# Mutating a nanobody against a Burkholderiales response regulator

The target is a response regulator transcription factor from Burkholderiales, possibly just one domain of it: MHTVKTVFIAEDEPLARELLRDAIYAHAGLRLVGEAADGAAALARIDALCPDVVFLDIQMPELTGLEVLKRLRCRPAIVFTTAYDQYAVTAFELHAVDYLLKPFTRARFDAAVARLLETGAAPGAAQGAVQGAAQGAAHGAAPLEALERAVRRAPAPLERILVRDRGRIFPLALHEIEYLKADAKYTAISARGQTFLVRIGISELEAQLDPARFIRIHRSTLVNLDFVESMKADEQSQLLIRMRDGSVLAASREASKVLREMAL

The starting binder is a 119-residue nanobody: QVQLVESGGGLVQAGGSLRLSCAASGSFISVAATGWYRQAPGKQRELVAAINRWGDIKYADSVKGRFTISRDNAKNTVYLQMNSLKPGDTAVYYCNLRAFRYRRVGKYWGQGTQVTVSS

Modelled complex:
């Protein structure tokens, strides 16, 4: 017999929050009571709500998931979420109920929840281990310190965006992006022989992309120079850019001048 | 900030060979146009060889068939293999790098390496 568990989401990535929200709403044993997009808001709201379960992203702005866990006064059961698989072993050593690699399937989410409900989850076990280790207790100190170093010393930031295709959400690496075109409130991303729509403005995406690889060729178009096959000037000295997928994109006069500085 | 370090210059007899190397800070060679220029005493700096990010290559007429430009993206390095060297190839050789930076092109130069070809 299972009672309904109250659940909180601490996750900074909008599509990852949407994945969790949808999975929780579809599960009769769970009731979502709140969410936060950063560690400081998560800490404050979790302590105010005292949920039974927290889905806790390891890497968040303001406070990491571990820093939140160290400071919590409530004792929820913890399921960690992350974009990186190297944290899984250490997360289990910290007595988390489970560990979800993003993006996760509904089946993987349901398995984590089944483990949570079947065992009658030991509330606060992860919080107690982390707080004990932070206070210098011998149990848990080495795994916690190793995970904190890994999170703080992580290699280059995750360079991917979550995209949706036919109801599935998956990570698209930024280096796979061939070109981007503004499309009203969306940006159309060409990659993997497909087009993906994201609700992120093209200027916002430009700010997150490597400026040595991506160039704004038109107010509405960004091109990954790694996927350019050739460029040809037209009669008006504007460049026509042939992409490896066969598309031909016209550069503005300003972008054409900049691109010609790289020609031999 | 991109820093360029040339190496491989020196004294060589006519008909000999040298290989110049230009290592760039960061991972800029794969995304840049790079090249070698040279300047002899009393003369203006001239292009010797260049390669752009798309692999197009250009040589000065005076070095075609004798010099080969190449790059190693993993080592972030561009090379100039100089064969059949002549006394007229004597000059300071400079590495040049151009890369896109926020809708414009940044241009960077090394400090140069001396090549001297004796008779």
């Amino acid at each position: 017999m299972h009672t309904v568990k109250t659940v909180f989401i601490a996750e900074d990535e909008p599509l990852a929050r949407e994945l969790l929200r949808d999975a929780i709403y579809a599960h009769a044993g769970l009731r979502l009571v709140g969410e936060a997009a950063d560690g400081a808001a998560a800490l404050a709201r979790i302590d105010a709500l005292c949920p039974d379960v927290v889905f806790l992203d390891i890497q968040m702005p303001e406070l990491t998931g571990l820093e939140v866990l160290k400071r919590l006064r409530c004792r929820p059961a913890i399921v960690f979420t992350t974009a990186y698989d190297q944290y899984a072993v250490t997360a289990f050593e910290l007595h988390a109920v489970d560990y979800l690699l993003k993006p996760f399937t509904r089946a993987r989410f349901d398995a984590a929840v089944a483990r949570l409900l079947e065992t009658g989850a030991a509330p606060g076990a992860a919080q107690g281990a982390v707080q004990g280790a932070a206070q210098g207790a011998a149990h848990g100190a080495a795994p916690l310190e190793a995970l904190e170093r890994a999170v703080r010393r992580a290699p280059a930031p995750l360079e991917r965006i979550l995209v949706r295709d036919r109801g599935r959400i998956f990570p698209l690496a930024l280096h796979e992006i061939e070109y981007l075109k503004a499309d009203a409130k969306y940006t159309a991303i060409s990659a993997r022989g497909q087009t993906f729509l994201v609700r992120i403005g093209i200027s916002e995406l430009e700010a997150q992309l490597d400026p040595a690889r991506f160039i704004r060729i038109h107010r509405s178009t960004l091109v990954n120079l790694d996927f350019v096959e050739s460029m040809k000037a037209d009669e008006q000295s504007q460049l026509l850019i042939r992409m490896r997928d066969g598309s031909v994109l016209a550069a503005s006069r300003e972008a054409s001048k900049v691109l010609r500085e790289m020609a031999l | 900030q991109v820093q360029l370090v040339e190496s491989g210059g020196g004294l060589v007899q006519a008909g000999g060979s040298l290989r110049l190397s230009c290592a760039a800070s960061g991972s800029f060679i794969s995304v840049a146009a790079t090249g070698w220029y040279r300047q002899a005493p009393g003369k203006q700096r001239e292009l010797v060889a260049a390669i752009n990010r798309w692999g197009d290559i250009k040589y000065a007429d005076s070095v075609k068939g004798r010099f080969t430009i190449s790059r190693d993206n993993a080592k972030n390095t561009v090379y100039l293999q100089m064969n059949s060297l002549k006394p007229g190839d004597t000059a300071v050789y400079y590495c040049n790098l151009r890369a896109f930076r926020y809708r414009r092109v940044g241009k960077y130069w090394g400090q140069g390496t001396q090549v001297t070809v004796s008779s």

The nanobody's three binding loops, CDR1 to CDR3, begin on a site that combines hydrophobic target residues (I215, L225, M262, L264) with charged ones (E206, R213, D226). Numbering is sequential along each chain, without antibody conventions.

Every structure and effect here comes from a computer model, and none has been measured. Each step mutates the best design so far and is compared with it.

## D to Y at position 56

The binder's D56, in CDR2, only grazes target L264. Tyrosine here is predicted to be harmful. The model can no longer place the binder confidently, and so slight an original contact does little to explain why.

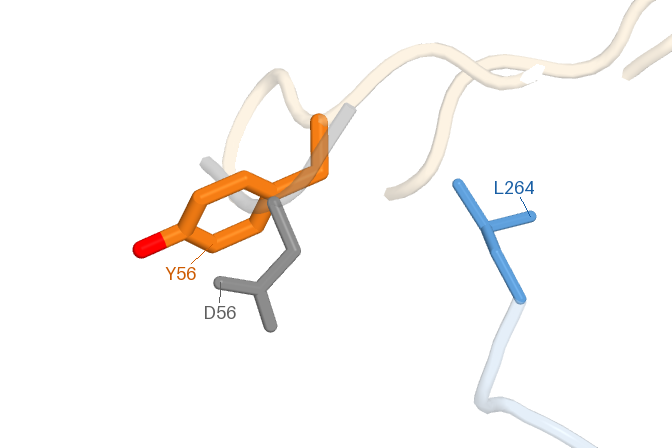
D to Y at position 56 beside target L264, with the old side chain gray, the new one orange and target residues blue. These views use one predicted model apiece and draw its polar contacts as dashes; the description keeps to bonds found in a majority of the models.

## R to G at position 53, K to Y at position 58

In CDR2, R53 forms a salt bridge with target D226, hydrogen bonds to the A212 backbone and rests on L225, despite the like-charged R213 nearby. The binder's K58 lies against target L264.

The pair is less likely to bind, by the model, and its pose is uncertain. Glycine cannot replace arginine's side-chain contacts, but either mutation could be responsible.

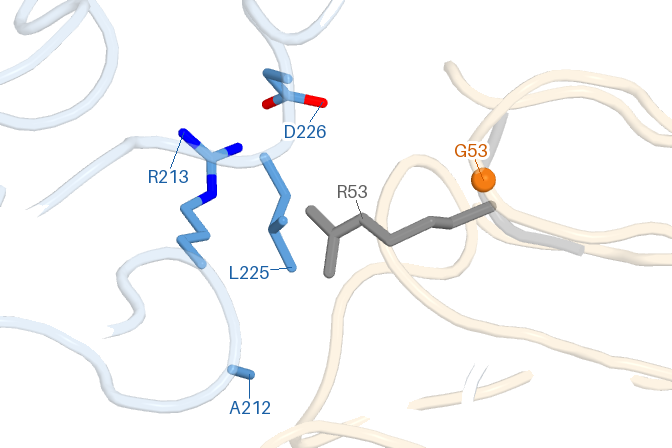
R to G at position 53, with target A212, R213, L225 and D226.

## K to W at position 58

This step changes only the lysine that leans on target L264. Tryptophan is predicted to be damaging, and no reliable pose emerges. A rigid double ring may fit poorly where a flexible, charged chain sat.

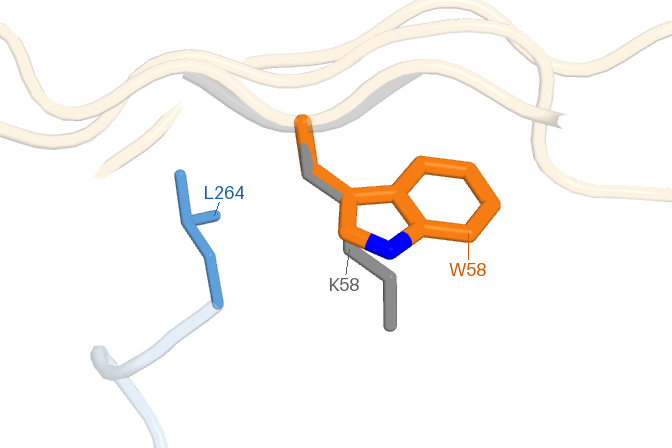
K to W at position 58 near target L264, with the variant overlaid on the earlier pose.

## W to Y at position 54

W54, in CDR2, hydrogen bonds to the backbone of target L225 and touches M231. With tyrosine, the design is far less likely to bind, by the model, which finds no convincing placement. Tyrosine is smaller and holds its hydrogen bond donor elsewhere, so it probably cannot reproduce tryptophan's fit.

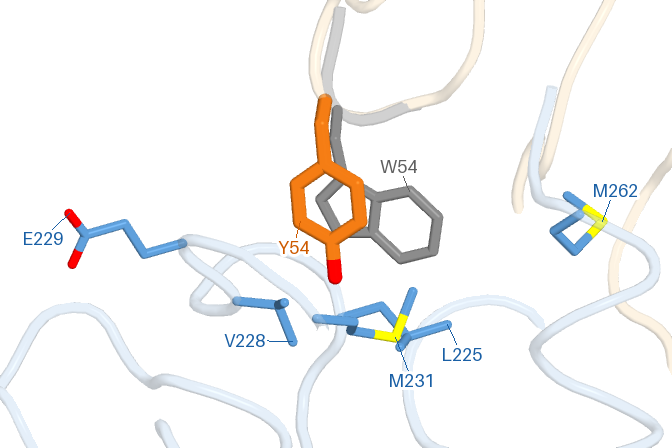
W to Y at position 54, overlaid on the earlier pose, with target L225, V228 and M231.

## A to L at position 33

The small A33, in CDR1, touches target M262. Leucine is predicted to be highly advantageous, and this becomes the best design so far.

L33 keeps that contact, while the binder's R98 also reaches M262 and its K107 gains a salt bridge with target E261. The binder's W54 leaves target M231. A larger hydrophobic side chain plausibly fills space and settles the neighboring loops.

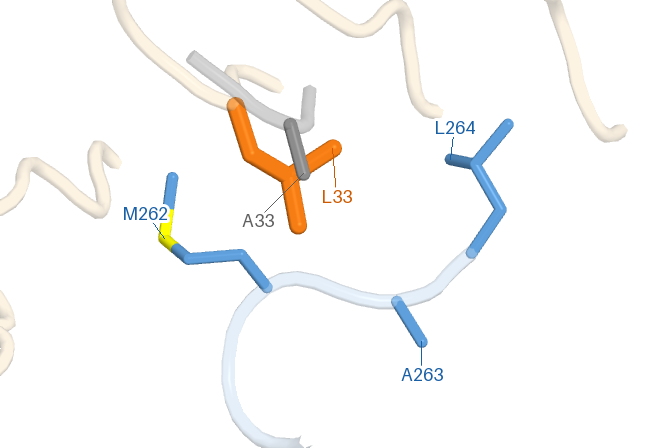
A to L at position 33, with target M262, A263 and L264.

## V to T at position 31, F to L at position 100

V31, in CDR1, touches target A212 and R213. F100, in CDR3, nestles among target I215, L225, V258, L259 and M262. Together the mutations are predicted to be helpful, and both carry forward.

T31 stays against target R213, and L100 touches A212 and I215. The binder's W54 regains target M231, while its R98 loses M262. The shorter reach at position 100 is no obvious explanation for a gain, and neither mutation can be credited alone.

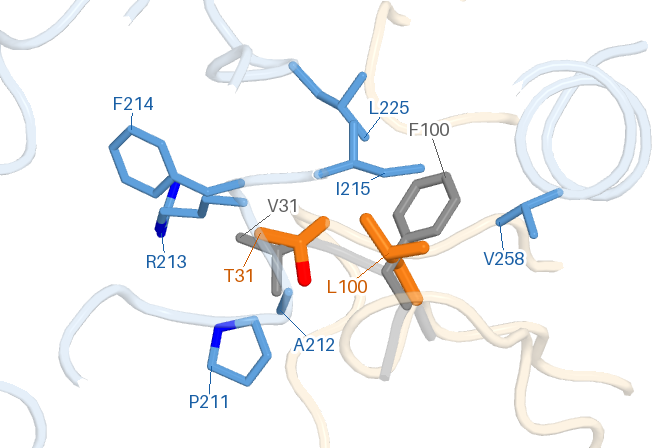
F to L at position 100 and V to T at position 31, with target A212, R213 and I215.

## L to F at position 33

The binder's L33 now sits against target M262 and L264. Phenylalanine is predicted to be tolerated, with no real gain, so leucine stays.

F33 keeps only L264, but the binder's D56 also settles against that residue and its Y102 makes a backbone hydrogen bond with target P211. Either sizeable hydrophobic side chain seems to serve.

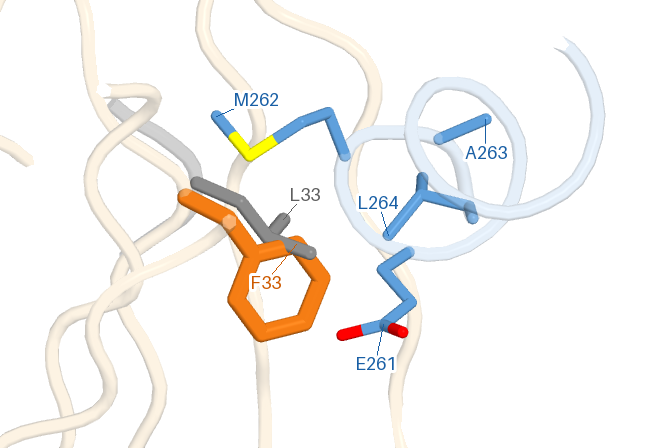
L to F at position 33, with target M262 and L264.

## R to L at position 53, R to N at position 103

The binder's R53 holds target D226, A212 and L225. R103, in CDR3, forms a salt bridge with target E206 and lies against R216. The model predicts this pair to be harmful.

The binder shifts, leaving L53 on target L225 and M262 and N103 just brushing E254. CDR1 gains contacts with target P211 and A212, but the binder's W54 and R98 lose their hydrogen bonds to the target backbone. The lost polar contacts, including both arginines' salt bridges, probably outweigh the additions.

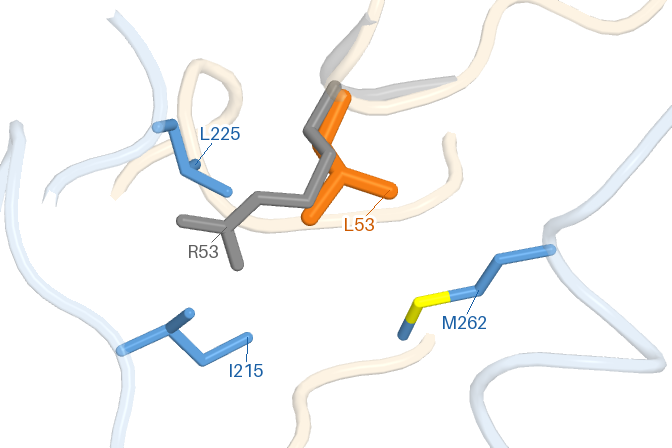
R to L at position 53, with the old binder overlaid on the new pose beside target I215, L225 and M262.

## N to W at position 52, K to R at position 107

N52, in CDR2, touches target L264, and K107, in CDR3, pairs with target E261. The combination is predicted to be severely damaging, and the pose becomes unreliable. Arginine preserves the charge, so crowding by tryptophan is the likelier cause, though neither is tested alone.

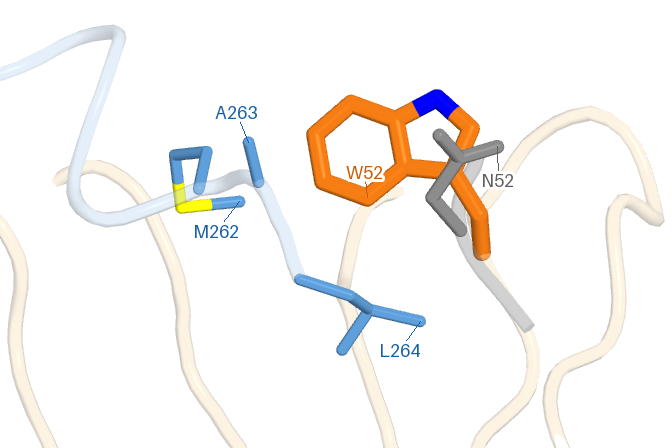
N to W at position 52, with target M262, A263 and L264.

## R to Y at position 101

R101, in CDR3, makes only glancing contact with target P211. Tyrosine makes binding more likely, by the model, and joins the best design so far.

Y101 touches target L15, L19, P103, P211 and A212. The binder's Y102 also reaches L19, and its R98 and L100 meet target M262, although its R103 loses the E206 salt bridge. An aromatic ring probably suits these leucines and prolines better than a charged group does.

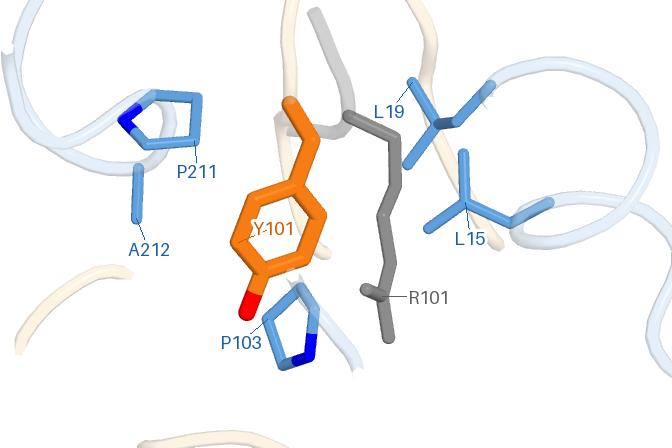
R to Y at position 101, with the old binder overlaid on the new pose beside target L15, L19, P103, P211 and A212.

## Y to W at position 108

Y108, in CDR3, lies against target E13 and hydrogen bonds to it. Tryptophan is predicted to be harmful. It keeps both interactions and adds target L15, while the binder's R98 slips off M262. These contacts don't clearly explain the decline.

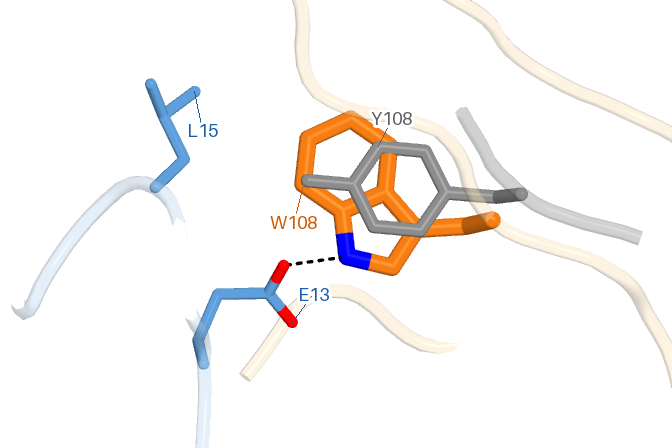
Y to W at position 108, with target E13 and L15.

## K to R at position 58

The binder's K58 still rests on target L264. This swap is predicted to be harmless but no improvement, and lysine is retained. Arginine makes the same contact. Given the tryptophan result, a flexible, positive chain seems to suit this spot better than a bulky ring.

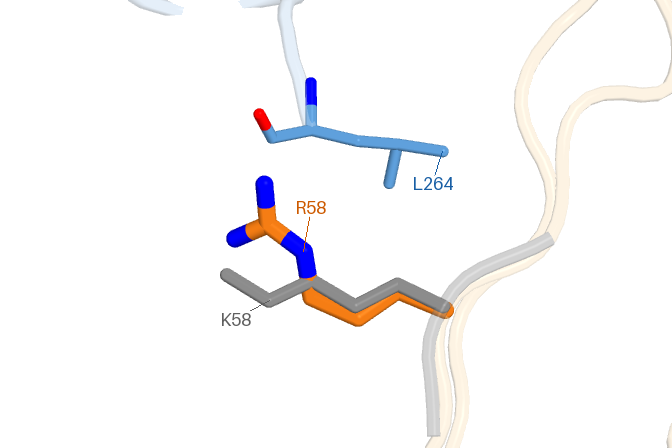
K to R at position 58, with target L264.

## R to F at position 104, Y to E at position 108

R104, in CDR3, forms salt bridges with target E18 and D22 and lies along L15 and L19. The binder's Y108 holds target E13. By the model, the double mutant is less likely to bind.

Neither new residue keeps a steady contact, and the binder's Y101, R98 and L100 each lose one. Phenylalanine cannot form salt bridges, and glutamate may be repelled by target E13, so both could contribute.

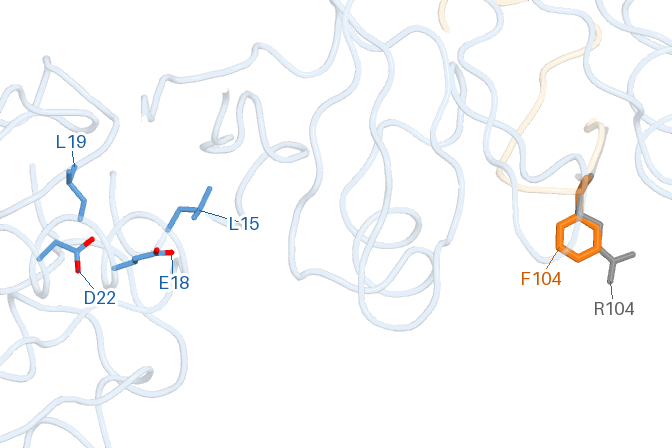
R to F at position 104, with target L15, E18, L19 and D22.

## L to H at position 100

The binder's L100 now touches target I215 and M262. Histidine is predicted to be tolerated, changing little, and is not carried forward.

H100 hydrogen bonds to the backbone of target P211 and touches A212, V258 and M262, while the binder's R98, R103 and V105 each give up a contact. The gains and losses may roughly cancel.

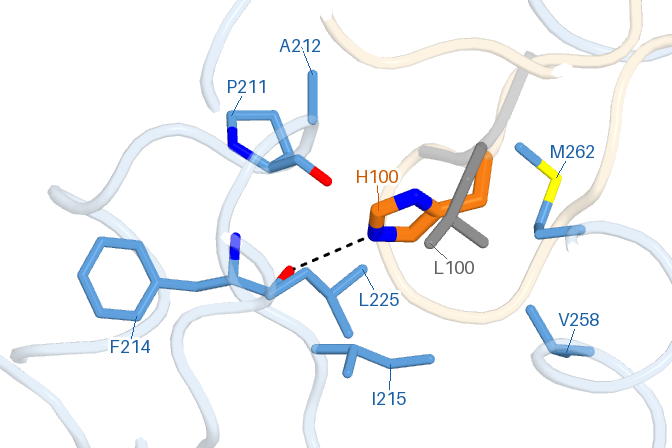
L to H at position 100, with target P211, A212, I215, V258 and M262.

## Y to W at position 102

Y102, in CDR3, touches target L19, T105, R106 and P211, and hydrogen bonds to the R106 backbone. The prediction is that tryptophan is damaging.

W102 adds target A23 and F104, loses T105 and moves its hydrogen bond to the F104 backbone. The binder's R103 regains its salt bridge with target E206 but loses I215, and the binder's Y101 loses A212. The larger ring may unsettle the loop despite the new contacts.

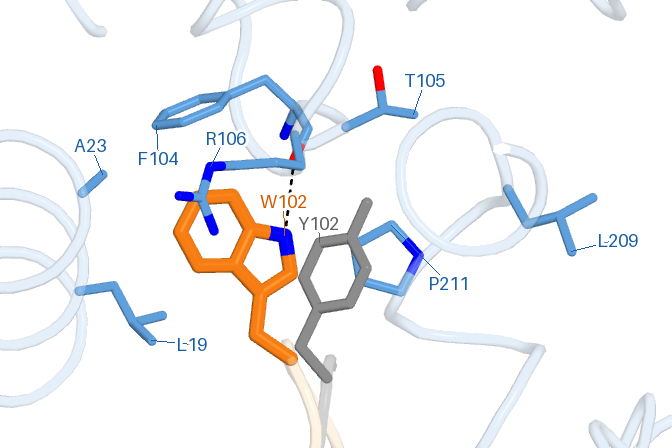
Y to W at position 102, with target L19, A23, F104, R106 and P211.

## I to T at position 57, R to D at position 103

I57, in CDR2, just skims target L264, while the binder's R103 lies on target I215 and R216. This pair is predicted to be very harmful.

T57 remains peripheral, D103 only brushes target L19 and V258, and the binder's Y101 loses P211 and A212. A short, negative side chain may disturb CDR3, although the threonine could share the blame.

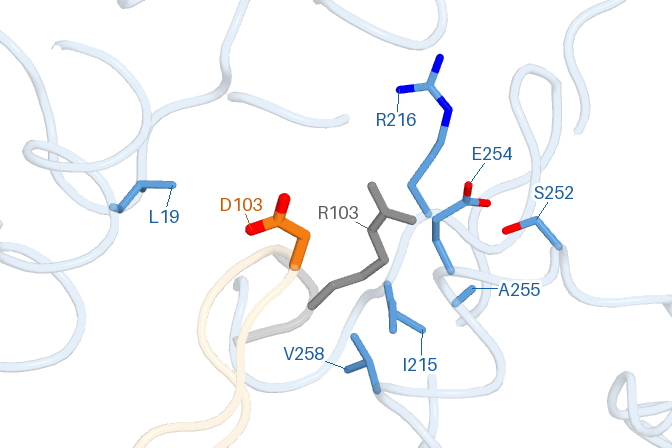
R to D at position 103, with target L19, I215, R216 and V258.

## The final design

The best design overall carries V to T at position 31, A to L at 33, F to L at 100 and R to Y at 101: QVQLVESGGGLVQAGGSLRLSCAASGSFISTALTGWYRQAPGKQRELVAAINRWGDIKYADSVKGRFTISRDNAKNTVYLQMNSLKPGDTAVYYCNLRALYYRRVGKYWGQGTQVTVSS

It has a confidently modelled interface and is predicted to be far more likely to bind than the starting nanobody.

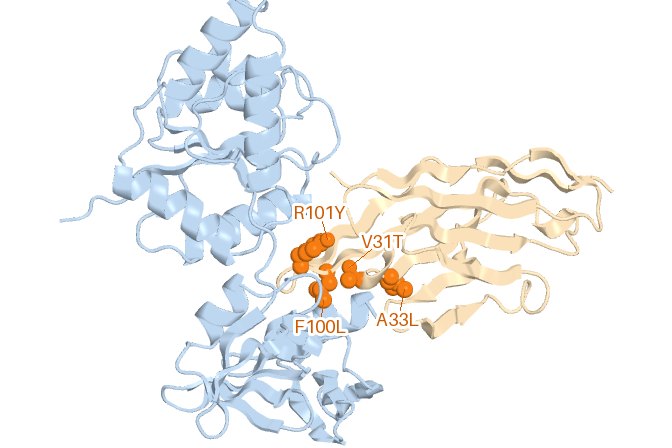
The final complex, with the target pale blue, the binder pale orange and the mutated side chains as orange spheres.

## What this target wants

The predictions favor a sizeable hydrophobic residue at binder position 33, against target M262 and L264, and tyrosine at 101, among the target's leucines and prolines. They also favor keeping the binder's W54, Y102 and Y108, each combining ring packing with a hydrogen bond. Position 100 accepts leucine or histidine, and 58 lysine or arginine.

Positive side chains meet the target's acids: binder R53 with D226, R104 with E18 and D22, and K107 with E261. These, like the binder's R103, look worth keeping, though each is changed only alongside another mutation.

The model disfavors new aromatic rings at binder positions 56 and 58, and possibly 52, as well as swapping tyrosine and tryptophan at 54, 102 or 108. Extra contacts alone do not make a better predicted binder.